# A minibinder on the surface of a YheE family protein

The binder covers a mixed surface on a YheE family protein from Bacillales: a helical stretch bearing acidic and hydrophobic side chains, a few strand residues, and neighbouring loops that contain proline. It is an 80-residue minibinder and meets this surface with its first and third helices.

Target sequence: MLTHFQWKNLYSDKGLPGWNVSFYYQKQLYRAIYHPNGTIEWTGNKPLYEEEESLKGSIHELMLYHVYDDK

Starting binder sequence: STRTMRIIARVMVKLVKKYLKKLGIDPNKDKEIKDLMEELEKLAEKYQKAEDPKELKKLEKALQGVIGGLWERIKEVAAQ

Co-folded model of the target and the binder:
Amino acid sequence: MLTHFQWKNLYSDKGLPGWNVSFYYQKQLYRAIYHPNGTIEWTGNKPLYEEEESLKGSIHELMLYHVYDDK
Amino acid sequence: STRTMRIIARVMVKLVKKYLKKLGIDPNKDKEIKDLMEELEKLAEKYQKAEDPKELKKLEKALQGVIGGLWERIKEVAAQ
Repeated sequence: MLTHFQWKNLYSDKGLPGWNVSFYYQKQLYRAIYHPNGTIEWTGNKPLYEEEESLKGSIHELMLYHVYDDK
Repeated sequence: STRTMRIIARVMVKLVKKYLKKLGIDPNKDKEIKDLMEELEKLAEKYQKAEDPKELKKLEKALQGVIGGLWERIKEVAAQ
């Protein structure tokens, strides 16, 4: 379960997509860049190989909820 | 996973449309954006329907390429 999910635009002065995201998972801090083409680049701790796809899926759902669901 | 990637495809189609509106860019007035948007929608639809793992990987790579090219062109137009 991801907690304390945060997102911040990389290109807010240009109005373009791209975000720094952060969250806690199992008491560890993870940071990533959520790229406009849908790829996720870890910028801090990298998740265990077995957990990576599940965490990416959760990040996508949180971005969908926070960024797009207002429509 | 396939579920995750199908969500990504829908999100990216919606996101591109949202940002074009936000930036005041009419895709019908830029041939490159128009062509890339048409390709993006075709690939996203194929990706929703595909079940073969090899086809899914091929479509994923194609989607990422088209999305990347689209954002590069959008950045160029927005800078004008």

All structures and binding effects described here are computed rather than measured. Each design is made from the baseline, the best design so far, and compared with it. Substitutions carry forward only when a design becomes the baseline. Target residues are marked as such, and all others belong to the binder.

## The interface edges and the target's helical face

R3 forms a salt bridge with target E61, L23 grazes the target's K14–L16 loop, I67 meets target N37, and K75 meets target L16. What verdict would you give R3G, L23Y, I67A and K75Q together?

Neutral; predicted binding is flat. The salt bridge goes, A67 and Q75 keep their partners, and Y23 rests on target L16. Losses and gains may cancel.

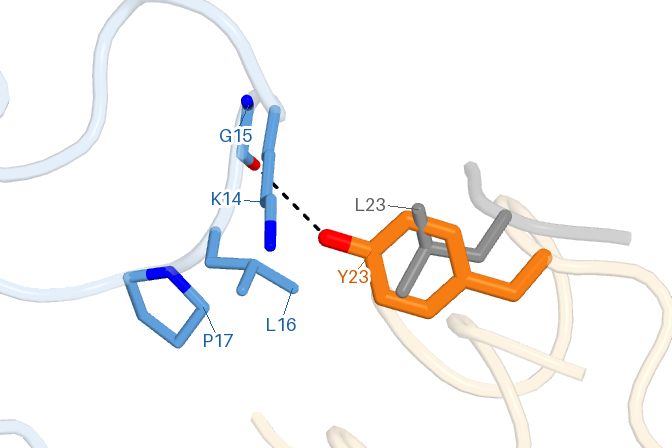
L23Y beside target K14, G15, L16 and P17, with the old side chain gray, the new one orange and target residues blue. The close-ups each come from a single predicted structure, whose polar contacts are dashed; the text counts only contacts that most of the models share.

I7 lies against target L64. Is there any binding penalty from I7R?

None; it brings a large predicted bonus and becomes the baseline. R7 still touches target L64, but the binder shifts, bringing I8 onto that leucine and letting Y19 hydrogen-bond to target D13. Arginine's long stem can preserve packing while its positive tip may suit this acidic face.

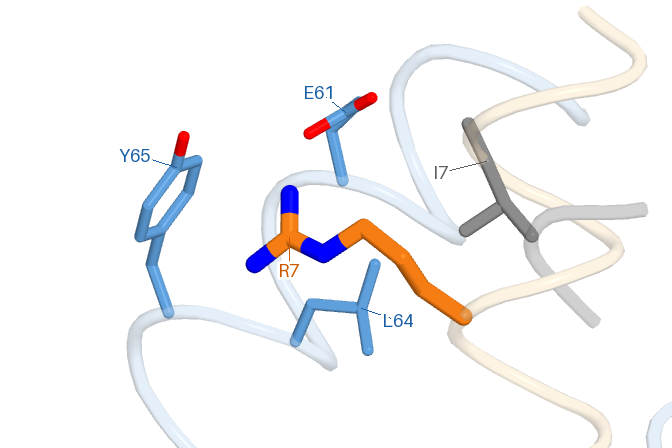
I7R beside target E61, L64 and Y65.

I8 touches target H60, L64 and Y68, V11 meets target Y68, M12 brushes target P36–G38 and Y68, and K58 has no steady partner. Are I8L, V11A, M12L and K58E bad news for binding?

Neither good nor bad, by prediction. L8, A11 and L12 all meet target Y68, and R7 gains a salt bridge to target D69, but position 8 loses target L64. The individual effects cannot be separated here.

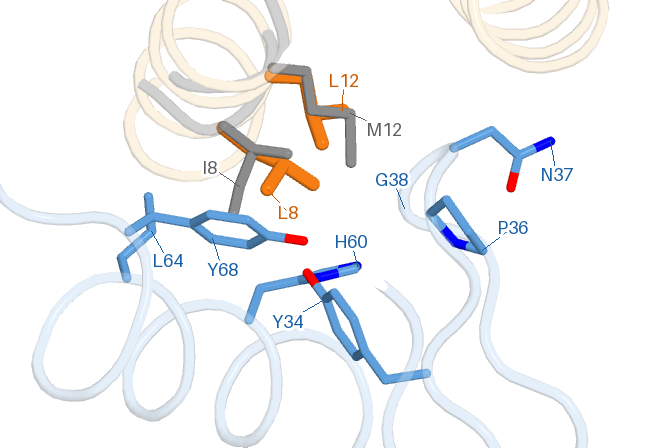
I8L and M12L among target N37, G38, H60, L64 and Y68.

With I8 on target H60, L64 and Y68, and V11 on that same tyrosine, how would you judge just I8L and V11A?

Favourable; predicted binding goes up, and both join the baseline. L8 and A11 keep those partners, M12 settles onto target Y68, and R7 pairs with target D69. A smaller residue at 11 may let the helix sit closer, though neither substitution is tested alone.

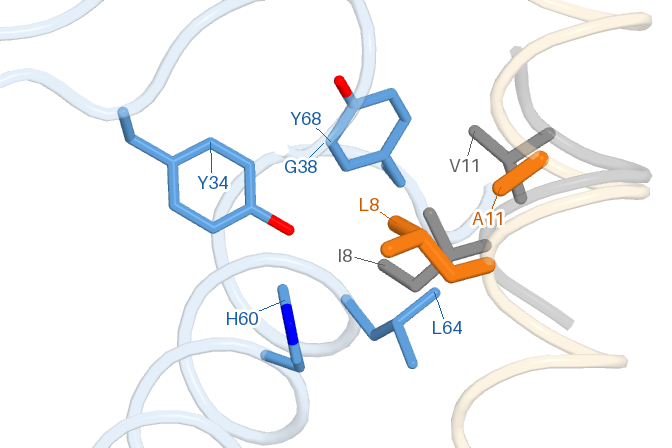
I8L and V11A near target H60, L64 and Y68.

## The target's loops and nearby tyrosine

T4 hydrogen-bonds to target E61, while Y19 lies along target G15–P17 and bonds to its backbone. E51 and G69 have no steady target contact. Do T4S, Y19F, E51D and G69I carry a binding penalty?

Yes, a predicted penalty. S4 keeps its hydrogen bond but loses packing, and F19 loses both the backbone bond and target P17. Either loss could matter, as could the substitutions outside the interface.

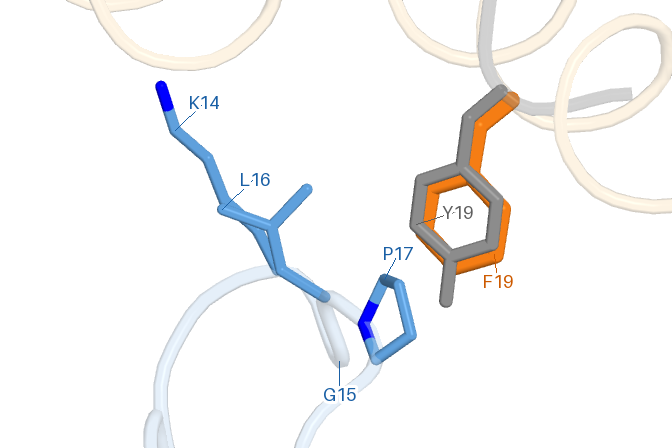
Y19F beside target K14, G15, L16 and P17.

A11 touches target Y68, and W71 spans target L16, P17 and P36. Are A11G and W71F bad news?

Yes, very bad news for predicted binding. G11 hardly reaches target Y68, and F71 loses target L16. Both substitutions remove nonpolar surface, and glycine may also destabilize the helix.

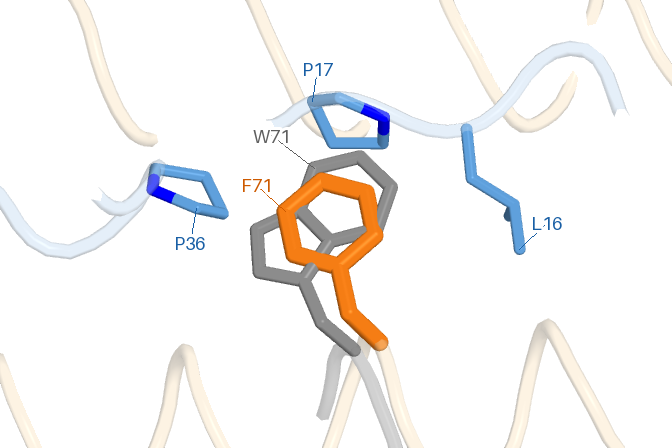
W71F beside target L16, P17 and P36.

M12 rests against target N37 and Y68. What is your verdict on M12Y?

Strongly unfavourable; predicted binding falls sharply. Y12 keeps both partners, adds target G38 and hydrogen-bonds to the backbone of target N37. However, Q64 loses its own bond to that asparagine, and L15 leaves target P17. The rigid ring probably crowds its neighbours out of place.

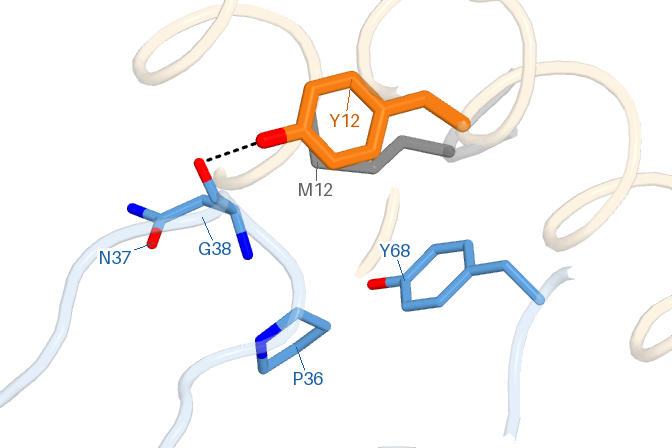
M12Y among target P36, N37, G38 and Y68.

L23 makes no lasting contact with the target. Does L23Y cost any binding?

No, and no bonus is predicted either. Y23 reaches target L16 and hydrogen-bonds to the backbone of target K14, while T4 and R7 lose their polar links to target E61. A gain at one end of the helix may offset a loss at the other.

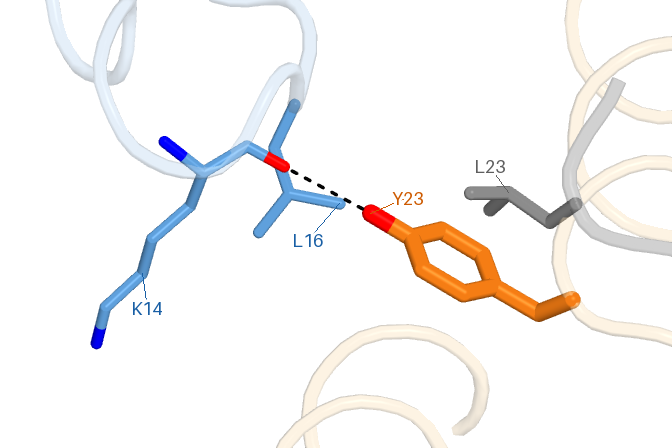
L23Y beside target K14 and L16.

K75 leans on target L16. Is K75G bad news for binding?

It is neither good nor bad in the prediction. G75 scarcely reaches the leucine, which suggests that the lysine's contact contributes little.

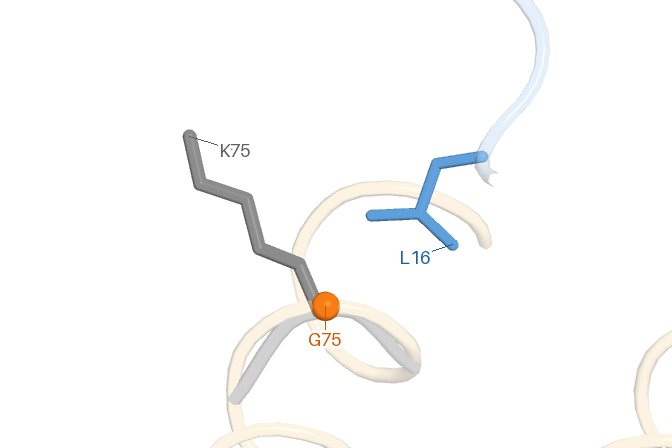
K75G beside target L16.

M12 touches target N37 and Y68, L15 touches target P17 and Y68, L23 has no steady partner, and K75 meets target L16. How would you rate M12Q, L15H, L23Y and K75G together?

Favourable; modelled binding rises, and this design becomes the baseline. Q12 hydrogen-bonds to the backbone of target N37, H15 keeps leucine's partners, and Y23 and G75 only skim the target. Y19 gains a bond to the backbone of target K14. Since L23Y and K75G are each neutral alone, Q12 and H15 are plausible contributors, but the benefit may need the combination.

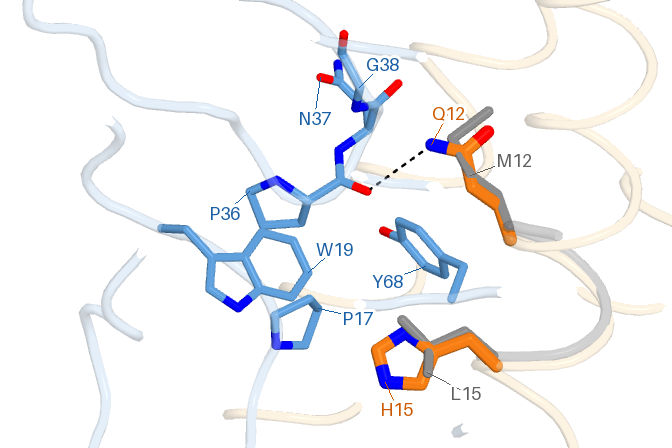
M12Q and L15H near target P17, W19, N37 and Y68.

## The acidic patch and central packing

R7 touches target L64 and forms salt bridges with target E61 and D69. L8 meets target H60 and Y68, A11 meets target Y68, and Q12 bonds to target N37. Any binding penalty from R7L, L8Q, A11K and Q12A?

Yes, a large predicted penalty. L7, Q8 and K11 all touch target L64, but the salt bridges, the old contacts at position 8 and the hydrogen bond at 12 disappear. Removing polar partners while placing polar groups against a leucine probably mismatches this surface.

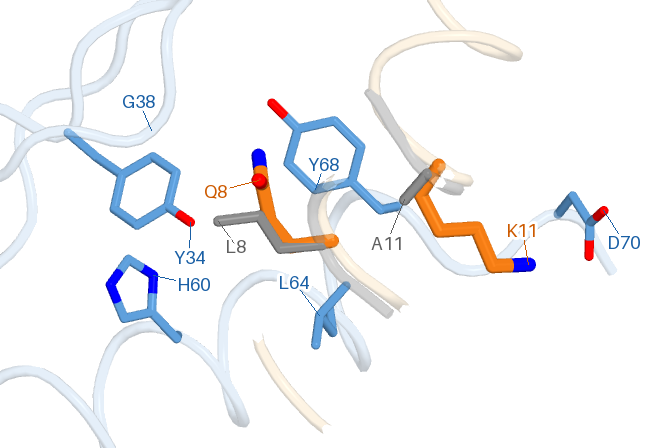
L8Q and A11K near target H60, L64, Y68 and D70.

R7 bridges target E61 and D69, and A11 sits against target Y68. Do R7Q and A11S spell trouble?

Yes, binding is predicted to weaken. Q7 still touches target L64 and S11 still touches target Y68, but uncharged glutamine cannot form salt bridges. That is a likely cause, although serine's hydroxyl may also suit the ring poorly.

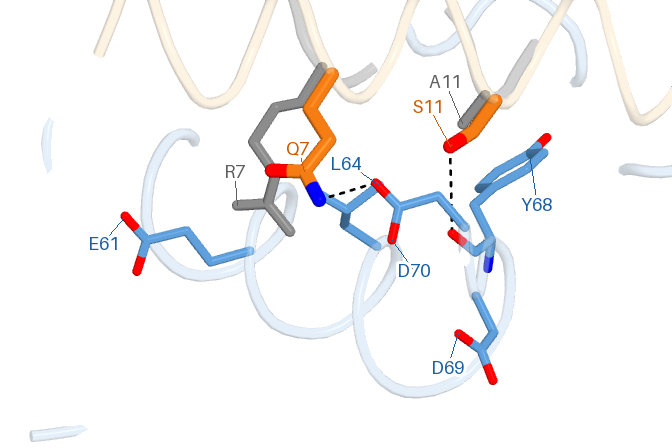
R7Q and A11S near target E61, L64, Y68 and D69.

## Around the target's prolines

H15 contacts target P17 and Y68, while Y23 grazes target K14 and G15. What verdict do H15Y and Y23S deserve?

Neutral; computed binding holds level. Y15 keeps histidine's partners and adds target W19, while S23 has no steady contact. Position 15 seems to accept either ring, and position 23 appears to matter little.

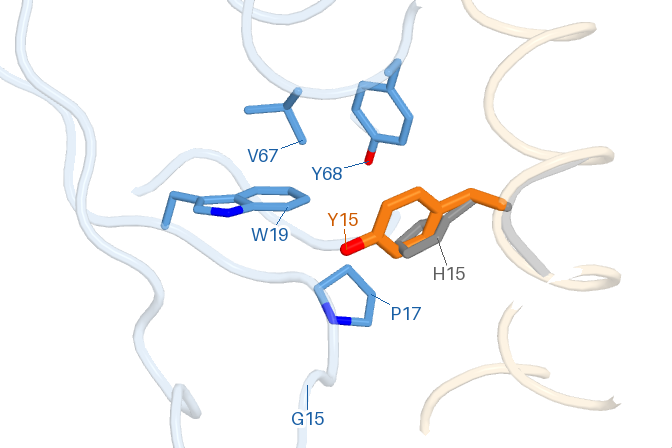
H15Y near target P17, W19, V67 and Y68.

Y19 lies on target G15 and L16 and hydrogen-bonds to the backbone of target K14. Is there a penalty for Y19F alone?

None is predicted, nor any bonus. F19 retains only target L16, so the hydroxyl appears dispensable in this baseline. The earlier decline involving Y19F may reflect its companion substitutions or its different background.

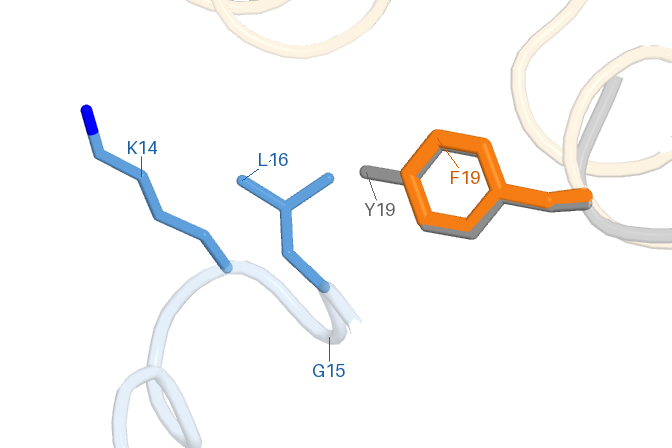
Y19F beside target K14, G15 and L16.

W71 covers target L16, P17 and P36. Is W71F by itself bad news?

Yes, for predicted binding it is. F71 holds the prolines but loses target L16, and K18 and Y19 lose hydrogen bonds to the target backbone. Tryptophan's broader ring probably spans these loops better.

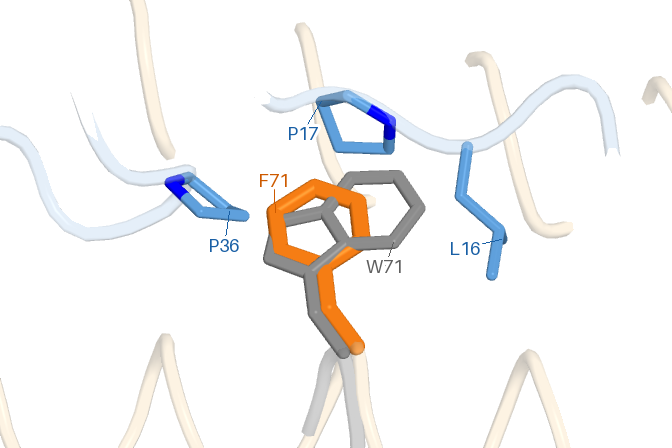
W71F against target L16, P17 and P36.

R7 pairs with target E61 and D69, I67 meets target N37, and Y23 and G75 brush the target's K14–L16 loop. How would you judge R7Q, Y23F, I67L and G75S?

Unfavourable; expected binding goes down. F23 gains target L16, while L67 and S75 change little, but Q7 forms no salt bridges. Every design that replaces R7 fares worse, which points to its charge, though none isolates it.

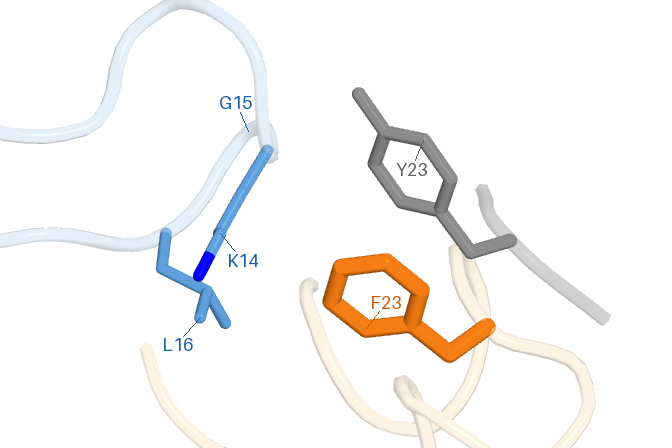
Y23F beside target K14, G15 and L16.

## Around target H60

L8 fits against target H60 and Y68. Does L8W bring a binding penalty?

Yes, the prediction shows one. W8 leaves those partners for target N37 and G38 and hydrogen-bonds to target Y34. Meanwhile Q12 loses its bond to target N37, and H15 leaves target P17. The ring is probably too bulky for leucine's place.

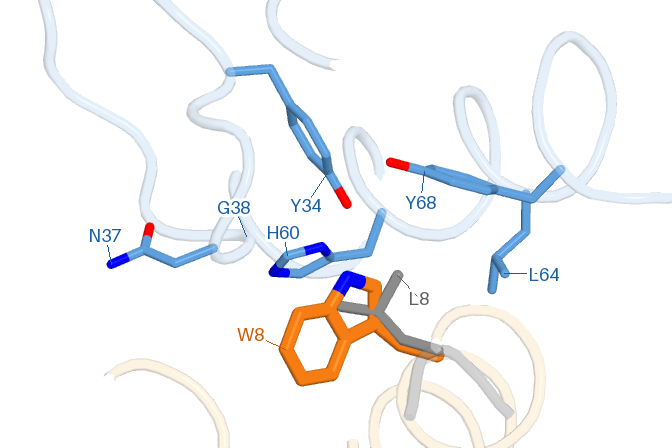
L8W among target Y34, N37, G38, H60 and Y68.

T4 touches and hydrogen-bonds to target E61. Is T4R bad news for binding?

Neither good nor bad, as modelled. R4 forms a salt bridge with target E61, bonds to the backbone of target G57 and touches target H60. These added contacts do not explain the flat result.

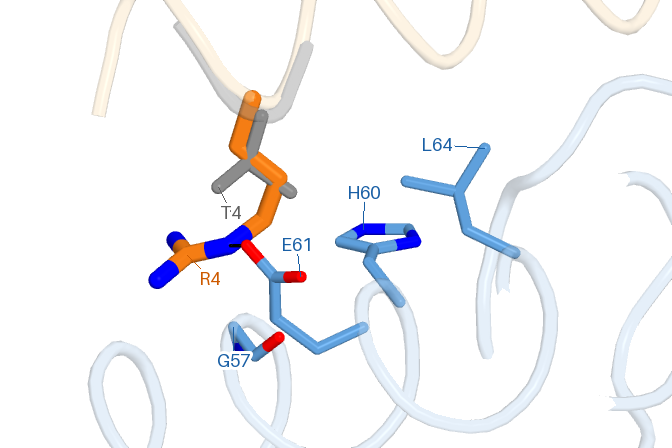
T4R beside target G57, H60, E61 and L64.

## The whole interface

The best design carries I7R, I8L, V11A, M12Q, L15H, L23Y and K75G. It is predicted to bind far better than the start, with a confidently modelled interface.

Final binder sequence: STRTMRRLARAQVKHVKKYLKKYGIDPNKDKEIKDLMEELEKLAEKYQKAEDPKELKKLEKALQGVIGGLWERIGEVAAQ

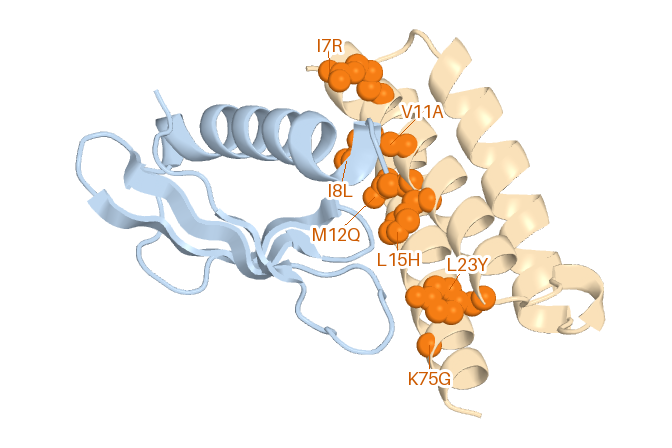
The final complex, with the target pale blue, the binder pale orange and side chains that differ from the start as orange spheres.

On the first helix, the predictions favour arginine at 7, lying across target L64 and pairing with target E61 and D69. They favour leucine at 8 together with alanine at 11, both against target Y68. Glutamine at 12, bonding to the backbone of target N37, and histidine at 15, against target P17 and Y68, do well as part of a group. On the third helix, they favour tryptophan at 71 across target L16, P17 and P36.

Position 19 accepts tyrosine or phenylalanine in the final design, and positions 4, 23 and 75 allow some variety. The predictions argue against bulky rings at 8 or 12, a smaller ring at 71, and combinations that remove the charge at 7 or put glycine or a polar side chain at 11.